The target is prefoldin subunit 4 from Saccharomycetales.

Target sequence: MAISILNKLNEERSQKNQVEVTFEDQKKINEFSKLISKKDSLTLELNKQKQEKEYLADVSLEIELIDEDELINYKISNAFIKLKQSDAVEKLEKDGELLDLEIGKLDEQMDEIDSKLSSLKTELYTKFGDNINLER

Starting nanobody, numbered sequentially along its chain: DVQLVESGGGLVQAGGSLGLSCAASGTSFFLATMGWYRQAPGKQREMVATSDSRDETDYADSAKGRFTISRDNAKNTVYLQMNSLKPEDTAVYYCNYERRRGRRGNPEYWGQGTQVTVSS

Computed backbone of the complex, before any changes:
């Protein structure tokens, strides 16, 4: 992405206009591309965590209907272990709480990236106008 | 000990906006349905908006299109953004927590309320 953007700018500079691509401009374009890649990676992780959250919430609602002294199969990593319903509910609440914290952390990282992307996009379009395309 | 604390209430002109928040301690939102309710003088408490544990929302007809509930489970906080406020929205606004428990019914907690006054 960064190399493609830089190649396109260099072609347009030589053909149409006089706007020079400086080293600092190259650094901004590289940072933009890096942030896009990181955003894509974080988006995938965020979606995975949200799907796990929905799964845990569904399981929690189902096991709340079971007597607290009954044994149920509870998934830990890739294995199942038998737990009393009351122990499984407690574990699920703790796991769900940790999952909410991780989702919140990922959301904060995404917000920071979106802010930086917006700022970089504004700077680069101000300087290069129609000679740059930062949209996917 | 579960505690819910509302903030953000105040006096605002008709047509204005106000954001409420409710911070919870002593519990987690993971399996909770969070809600905003209001009570005007001489009226019964009524639902304004709810957000369940799957982030599905429901709104009273009087709030649709003007109010937005949102929640941040990592911060144990629920929000109500109120836009296009009318004098009829004047009320004490309450935060509500509800969670289904299979053993002894659904624990439910209320905040102390925050006053919203909309002047004409």
């Amino acid at each position: 992405m960064a190399i493609s953007i830089l190649n396109k700018l260099n072609e347009e500079r030589s053909q149409k206009n006089q706007v020079e691509v400086t080293f600092e401009d190259q650094k901004k374009i590289n940072e933009f591309s890096k942030l896009i890649s990181k955003k894509d990676s974080l988006t995938l992780e965020l979606n995975k965590q949200k799907q796990e959250k929905e799964y845990l919430a569904d399981v929690s609602l189902e096991i709340e209907l079971i007597d607290e002294d009954e044994l149920i199969n509870y998934k830990i990593s890739n294995a199942f272990i038998k737990l009393k319903q009351s122990d499984a509910v407690e574990k699920l609440e703790k796991d769900g709480e940790l999952l909410d914290l991780e989702i919140g952390k990922l959301d904060e990282q995404m917000d920071e990236i979106d802010s930086k992307l917006s700022s970089l996009k504004t700077e680069l379009y101000t300087k290069f106008g129609d000679n740059i395309n930062l949209e996917r | 000990d579960v505690q819910l604390v509302e903030s953000g209430g105040g006096l605002v002109q008709a047509g204005g906006s106000l954001g409420l928040s409710c911070a919870a301690s002593g519990t987690s939102f993971f399996l909770a349905t969070m809600g905003w309710y209001r009570q005007a003088p001489g009226k019964q408490r009524e639902m304004v908006a709810t957000s369940d544990s799957r982030d599905e929302t429901d709104y009273a007809d009087s709030a649709k299109g003007r109010f937005t509930i949102s929640r941040d489970n990592a911060k144990n906080t629920v929000y109500l953004q109120m836009n296009s406020l009318k004098p009829e929205d004047t009320a004490v606004y309450y935060c509500n927590y509800e969670r289904r428990r299979g053993r002894r019914g659904n624990p439910e907690y209320w905040g102390q309320g925050t006053q919203v006054t909309v002047s004409s």

All structures and binding outcomes here are computed, not measured.

The first round applies p.Arg54Lys + p.Gly102Ser to the starting design, our initial reference, and the pair is predicted to be harmless, with no clear gain. In the binder's CDR2, lysine keeps the salt bridge that arginine makes with target Asp58. In CDR3, Ser102 loses glycine's backbone hydrogen bond to target Glu64, and binder Arg99 loses its salt bridge to the same glutamate. Both links appear dispensable, and the reference stays.

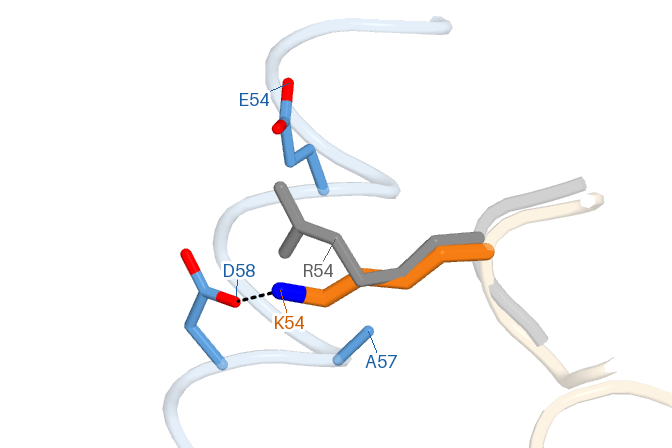
Binder p.Arg54Lys near target Glu54, Ala57 and Asp58, with the old side chain gray, the new one orange and target residues blue. In every panel, a dashed line is a polar contact in that particular model; the description keeps to bonds found in a majority of the models.

Round two, p.Ser28Lys + p.Phe30Leu, underperforms badly in silico. In the reference's CDR1, Ser28 rests against target Glu97, while Phe30 lies across target Lys53, Leu56, Ala57 and Gly96. The variant has no reliable docked structure. Lysine may crowd a close approach, or leucine may cover too little of the ring's patch; the pair cannot tell us which.

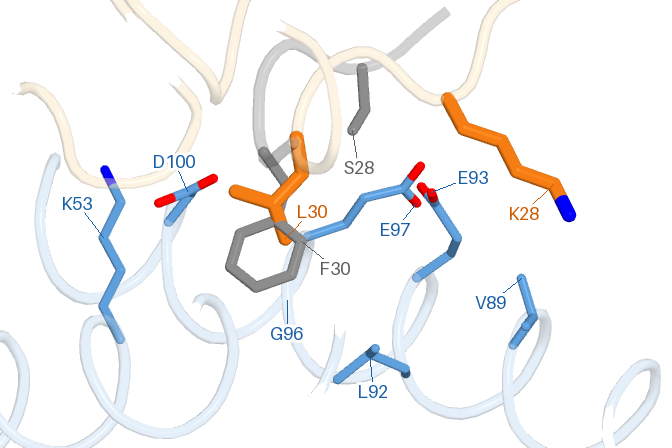
Binder p.Ser28Lys + p.Phe30Leu amid target Lys53, Leu92, Glu93, Gly96 and Glu97.

With p.Leu31Val + p.Arg101Val, round three gives what is expected to be a much weaker binder. In the reference, CDR1's Leu31 meets target Ala57 and Ser60, and CDR3's Arg101 grazes target Glu64 and Val89. Again the complex cannot be modelled with confidence. Shorter reach at 31 and lost positive charge near an acidic surface are both plausible causes.

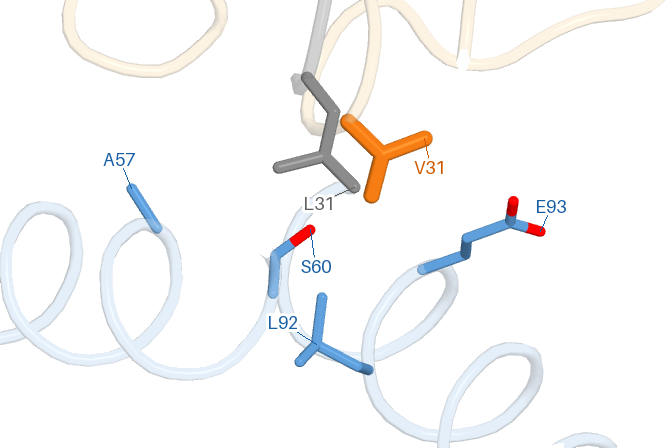
Binder p.Leu31Val near target Ala57, Ser60, Leu92 and Glu93.

Round four takes p.Arg54Lys alone, and it performs on a par with the reference in silico. The salt bridge to target Asp58 persists, suggesting that either long, positive side chain serves. The starting design remains the reference.

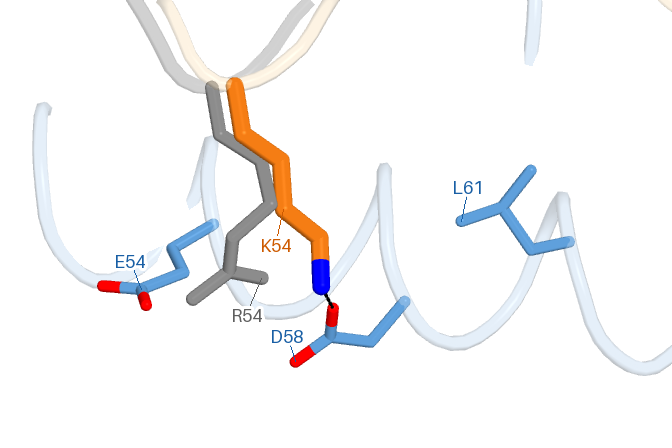
Binder p.Arg54Lys near target Glu54, Asp58 and Leu61.

In round five, p.Phe30Leu + p.Arg101Val is strongly disfavored by the calculation. No dependable binding mode emerges, so we cannot see what replaces the binder's aromatic packing at 30 or its light arginine contacts at 101. Each substitution has now appeared in two poor pairs, but neither has been isolated.

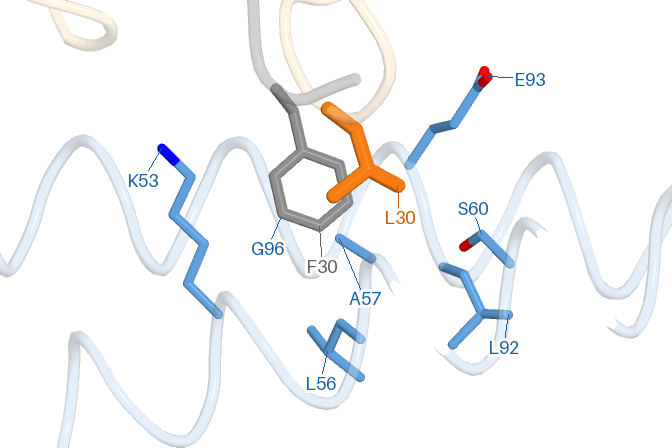
Binder p.Phe30Leu amid target Lys53, Leu56, Ala57, Leu92 and Gly96.

Round six introduces p.Ser53Lys, which outperforms the reference in silico. This CDR2 serine only brushes target Lys53. The new lysine hydrogen-bonds to target Ser60, lies against Leu61 and forms a salt bridge with Glu64. It probably helps by using both parts of its side chain: the hydrocarbon stem for packing and the charged tip for polar partners.

The binder's other contacts shift too. Leu31 moves from target Ser60 to Glu93, Arg100 takes up packing against target Glu64 as Arg99 lets go of it, and Arg101 gains a backbone hydrogen bond to target Gln85. This design becomes the reference.

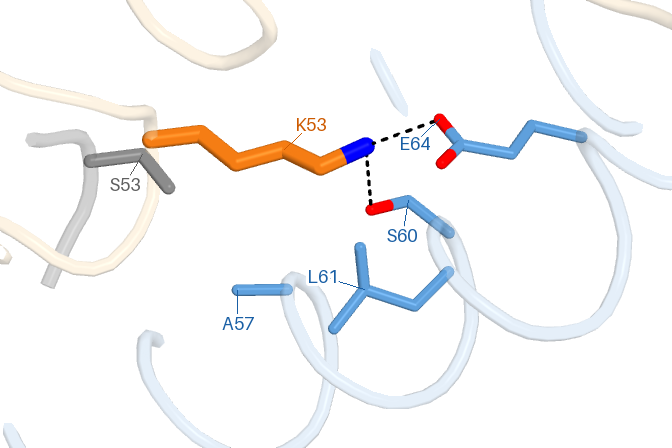
Binder p.Ser53Lys with target Ala57, Ser60, Leu61 and Glu64.

Next, p.Tyr97Arg is predicted to be very harmful. The CDR3 tyrosine hardly reaches target Glu93, whereas arginine forms a salt bridge with it, as does binder Arg100. However, binder Arg99 loses its own bridge to that glutamate, Arg101 loses target Gln85, and Phe30 loses target Leu92. A new charge pair can apparently cost more in displaced contacts than it returns.

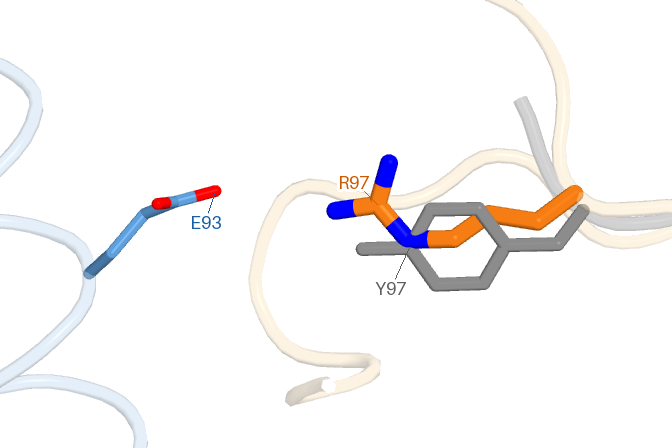
Binder p.Tyr97Arg beside target Glu93.

Round eight makes p.Ser28Thr, and the calculation heavily disfavors it. The reference's serine sits against target Glu93 and Glu97; with threonine, no trustworthy complex is obtained. Threonine keeps the hydroxyl and adds only a methyl, so we infer that the site has little spare room, which would also fit the earlier lysine result.

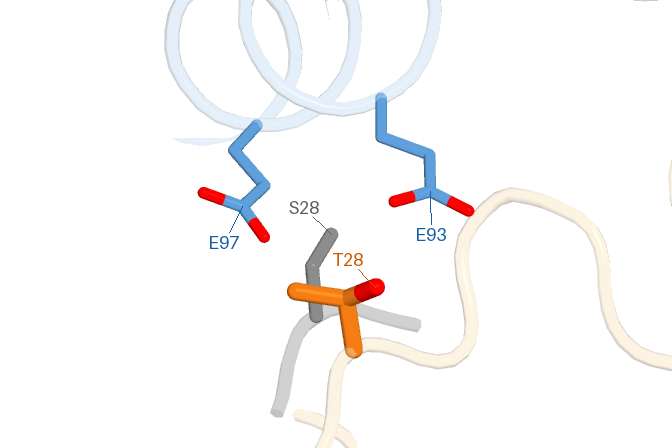
Binder p.Ser28Thr beside target Glu93 and Glu97.

The round nine variant, p.Arg54Lys + p.Gly105Arg, is expected to be a stronger binder. Binder Lys54 now pairs with target Glu54 as well as Asp58. In CDR3, Gly105 has no stable partner, but Arg105 leans on Glu68 in an acidic target loop and makes a backbone hydrogen bond to it. Binder Arg103 gains such a bond too.

It is tempting to credit Arg105, since Lys54 alone changed little. That test predates binder Lys53, however, and the extra bridge may matter. Both substitutions enter the reference.

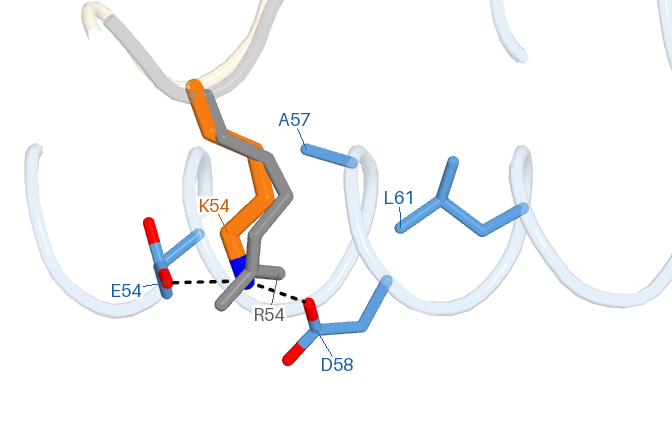
Binder p.Arg54Lys with target Glu54, Ala57, Asp58 and Leu61.

Round ten combines p.Phe30Tyr + p.Tyr97Phe and underperforms by a wide margin in silico. Binder Tyr30 adds a hydrogen bond to the backbone of target Lys53 but gives up Leu92. Binder Phe97 loses tyrosine's faint contact with target Glu93, and Leu31 slides from that glutamate toward target Ala57 and Ser60. Even a new salt bridge from binder Asp55 to target Lys53 does not compensate. Either the added or the removed hydroxyl could be unsettling the fit.

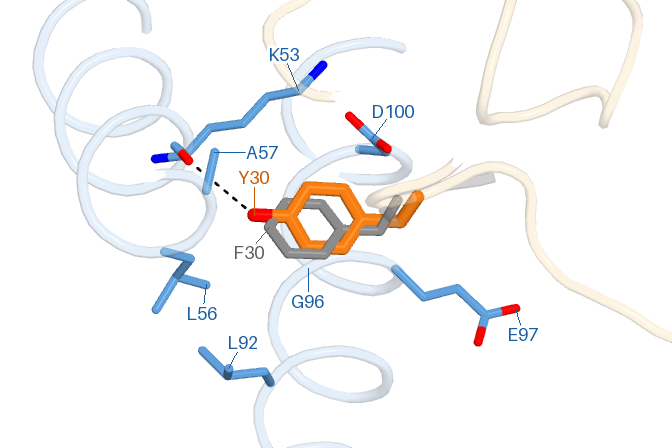
Binder p.Phe30Tyr amid target Lys53, Leu56, Leu92 and Gly96.

For round eleven, p.Lys53Thr + p.Arg103Lys is expected to give a far weaker binder. Threonine drops lysine's contacts with target Ser60, Leu61 and Glu64, probably because it is too short and uncharged. In the reference, binder Arg103 hydrogen-bonds to the target backbone at Glu64, Leu65 and Ile66, touches Asp67 and bonds through its own backbone to Glu68. Lys103 merely rests on Leu65, so conserving charge does not conserve this network. Binder Lys54 also loses target Glu54, and the damage cannot be apportioned.

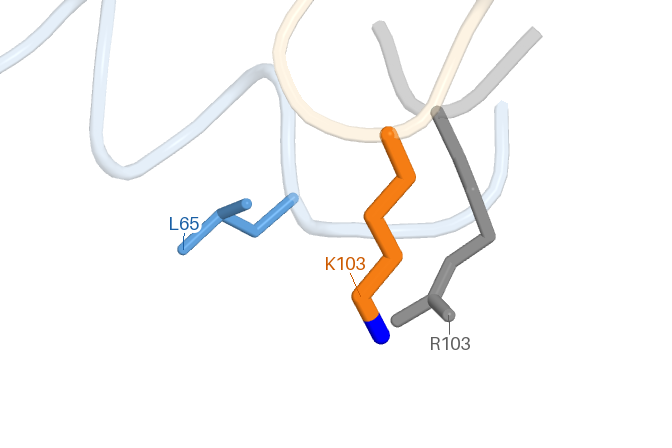
Binder p.Arg103Lys near target Leu65, with the old binder overlaid on the new pose.

Round twelve, p.Phe30Lys + p.Arg103Tyr, is predicted to be severely harmful, and no convincing docked arrangement remains. It puts a charge where the binder's ring meets target Leu56 and Leu92, and a neutral ring where arginine meets the acidic loop. Either mismatch could suffice.

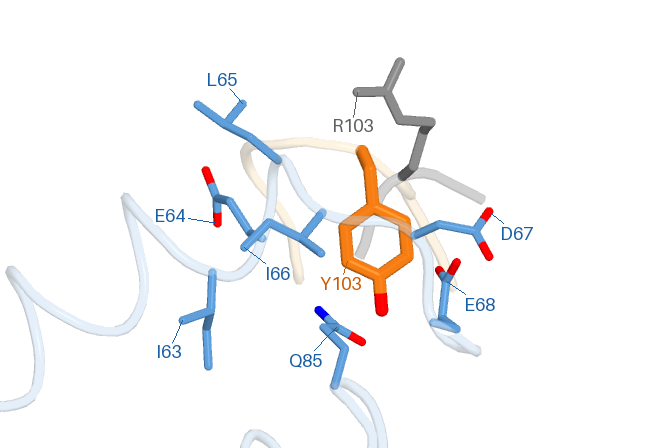
Binder p.Arg103Tyr near target Glu64 through Glu68, with the variant overlaid on the earlier design's pose.

In round thirteen, p.Phe30Leu + p.Leu31Phe underperforms in silico, though less sharply. Binder Leu30 keeps target Lys53 and Gly96 but loses Leu56 and Leu92. Phe31 retains leucine's contacts with target Leu92 and Glu93 and spreads onto Leu56, Ala57 and Ser60. Meanwhile, the binder's framework Asn73 loses its hydrogen bond and packing with target Asp100. Moving the ring along by one position seems to replace its role only partly.

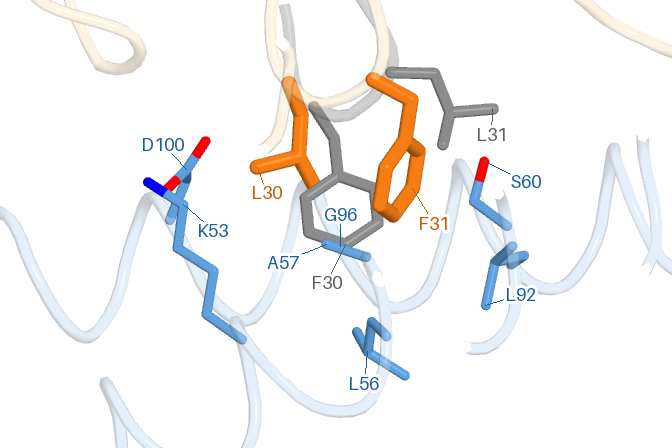
Binder p.Phe30Leu + p.Leu31Phe with target Lys53, Leu56, Ala57, Ser60, Leu92, Gly96 and Asp100.

Round fourteen brings p.Arg100His + p.Arg104Gln, which the calculation neither favors nor disfavors. Binder His100 has only a glancing contact with target Glu64. Gln104 gives up arginine's salt bridges to target Asp67, Glu68 and Asp69, but keeps the backbone hydrogen bond to Glu68 and packs there. Binder Arg103 also loses bonds to target Ile66 and Glu68. Perhaps the salt bridges are worth little because water competes for these charges. The reference is retained.

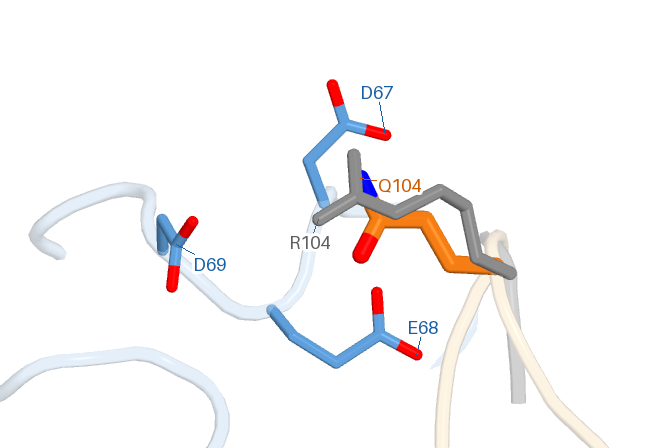
Binder p.Arg104Gln beside target Asp67, Glu68 and Asp69.

The substitution in round fifteen, p.Ser28Val, is strongly disfavored by the calculation. Where the binder's serine nestles against target Glu97, valine yields no credible complex. Lysine, threonine and valine differ in chemistry but are all larger than serine, making crowding the simplest shared explanation.

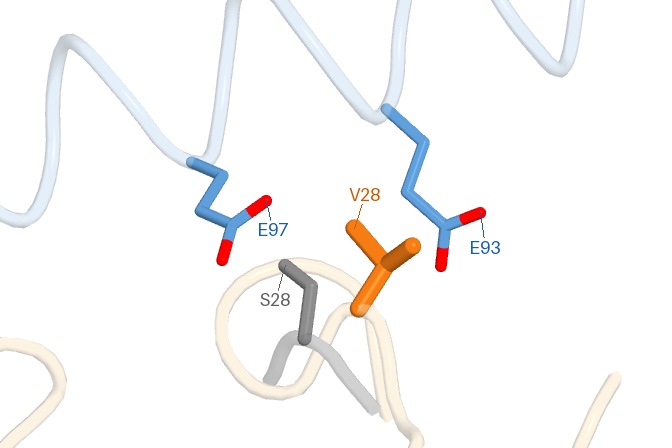
Binder p.Ser28Val near target Glu93 and Glu97, with the variant overlaid on the earlier design's pose.

In round sixteen, p.Glu56Asn + p.Arg99Ala is predicted to be helpful. Position 56 in CDR2 has no lasting target contact before or after, and binder Ala99 forfeits arginine's salt bridge to target Glu93. The contacts do not explain the gain. Removing a negative charge near an acidic target might help, as might thinning a crowded run of arginines. Both substitutions are carried into the reference.

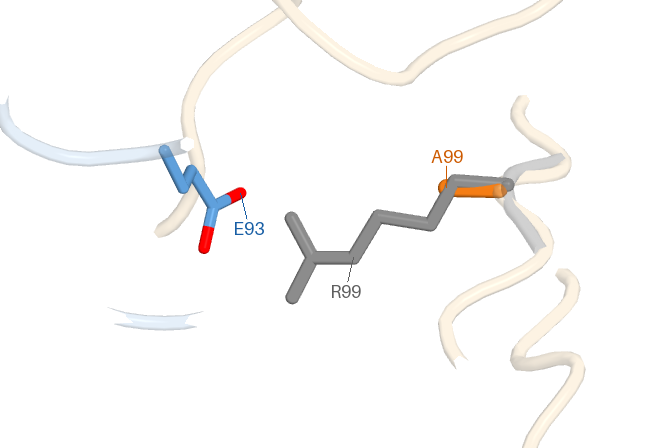
Binder p.Arg99Ala beside target Glu93.

Round seventeen tries p.Gly102Ser alone, and it is predicted to be harmless but no better. Glycine skims target Glu64, Ile66, Glu68 and Gln85, while serine settles against Glu68. Binder Arg103 and Arg104 lose their backbone hydrogen bonds to that residue, and Arg104 its salt bridge. The exchange seems roughly even, and the reference keeps glycine.

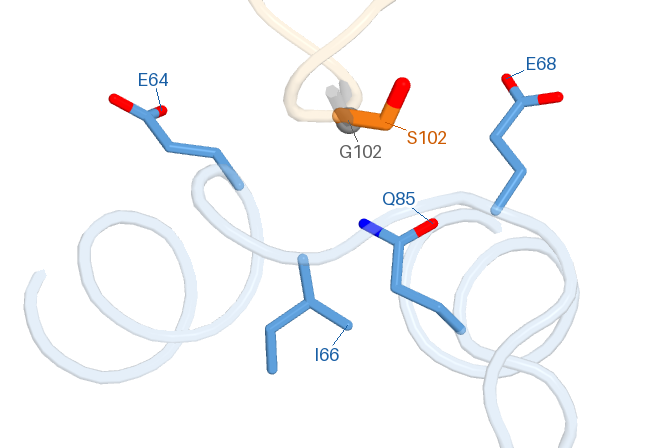
Binder p.Gly102Ser among target Glu64, Ile66, Glu68 and Gln85.

In round eighteen, p.Gly102Ser + p.Pro107Asp matches the reference in silico. Binder Ser102 makes only glycine's light contacts, and CDR3 position 107 has no persistent partner either way. The same bonds from binder Arg103 and Arg104 to target Glu68 disappear, while Arg105 gains a salt bridge to it. This loop apparently has several comparable ways to engage the glutamate, and neither substitution is kept.

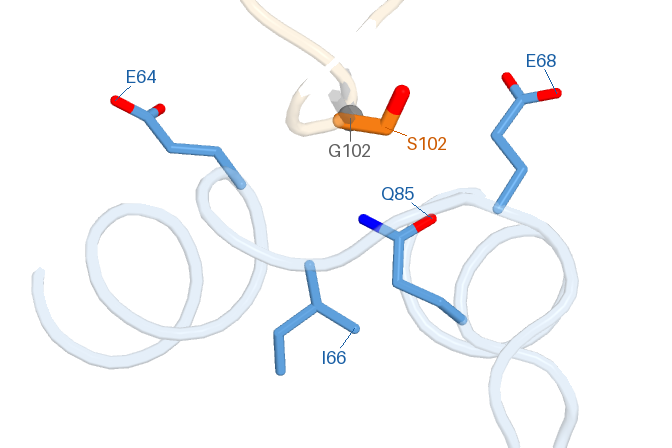
Binder p.Gly102Ser with target Glu64, Ile66, Glu68 and Gln85.

The best design is therefore that of round sixteen, carrying p.Ser53Lys + p.Arg54Lys + p.Glu56Asn + p.Arg99Ala + p.Gly105Arg. It far outperforms the start in silico, and its interface is modelled with confidence.

Final sequence: DVQLVESGGGLVQAGGSLGLSCAASGTSFFLATMGWYRQAPGKQREMVATSDKKDNTDYADSAKGRFTISRDNAKNTVYLQMNSLKPEDTAVYYCNYEARRGRRRNPEYWGQGTQVTVSS

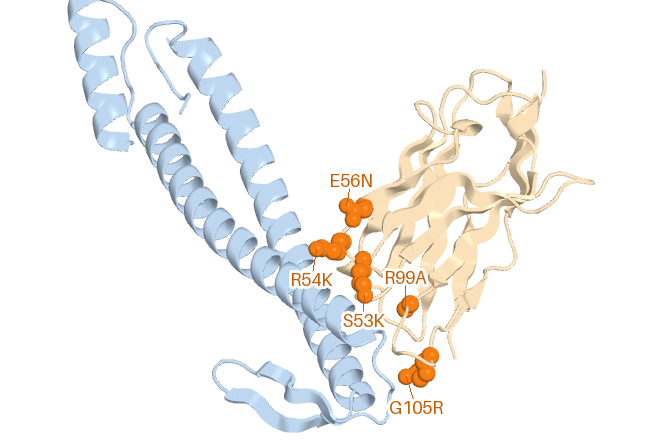
The whole final complex, with the target pale blue, the binder pale orange and side chains that differ from the start as orange spheres.

Against this target, the predictions favor a close CDR1 fit flanked by positive side chains. Binder position 28 should stay a small serine beside target Glu93 and Glu97. Phe30 on target Lys53, Leu56, Leu92 and Gly96 is best kept with Leu31, although both were changed only in pairs. CDR2 benefits from lysine at 53, reaching target Ser60, Leu61 and Glu64, and uses a positive residue at 54 to meet target Asp58. Framework Asn73 and Ala74 contact target Asp100 and Leu101.

In CDR3, the favored design retains Tyr97 and Arg101 near target Glu93 and presents Arg103 and Arg105 to the acidic loop around target Glu68, while positions 100, 102, 104 and 107 tolerate the changes tried. The calculations argue against bulk at 28, replacing the phenylalanine at 30, shortening 53 and placing arginine at 97. They also caution against adding salt bridges for their own sake, since a design can gain them and be predicted weaker, or shed one and be predicted stronger.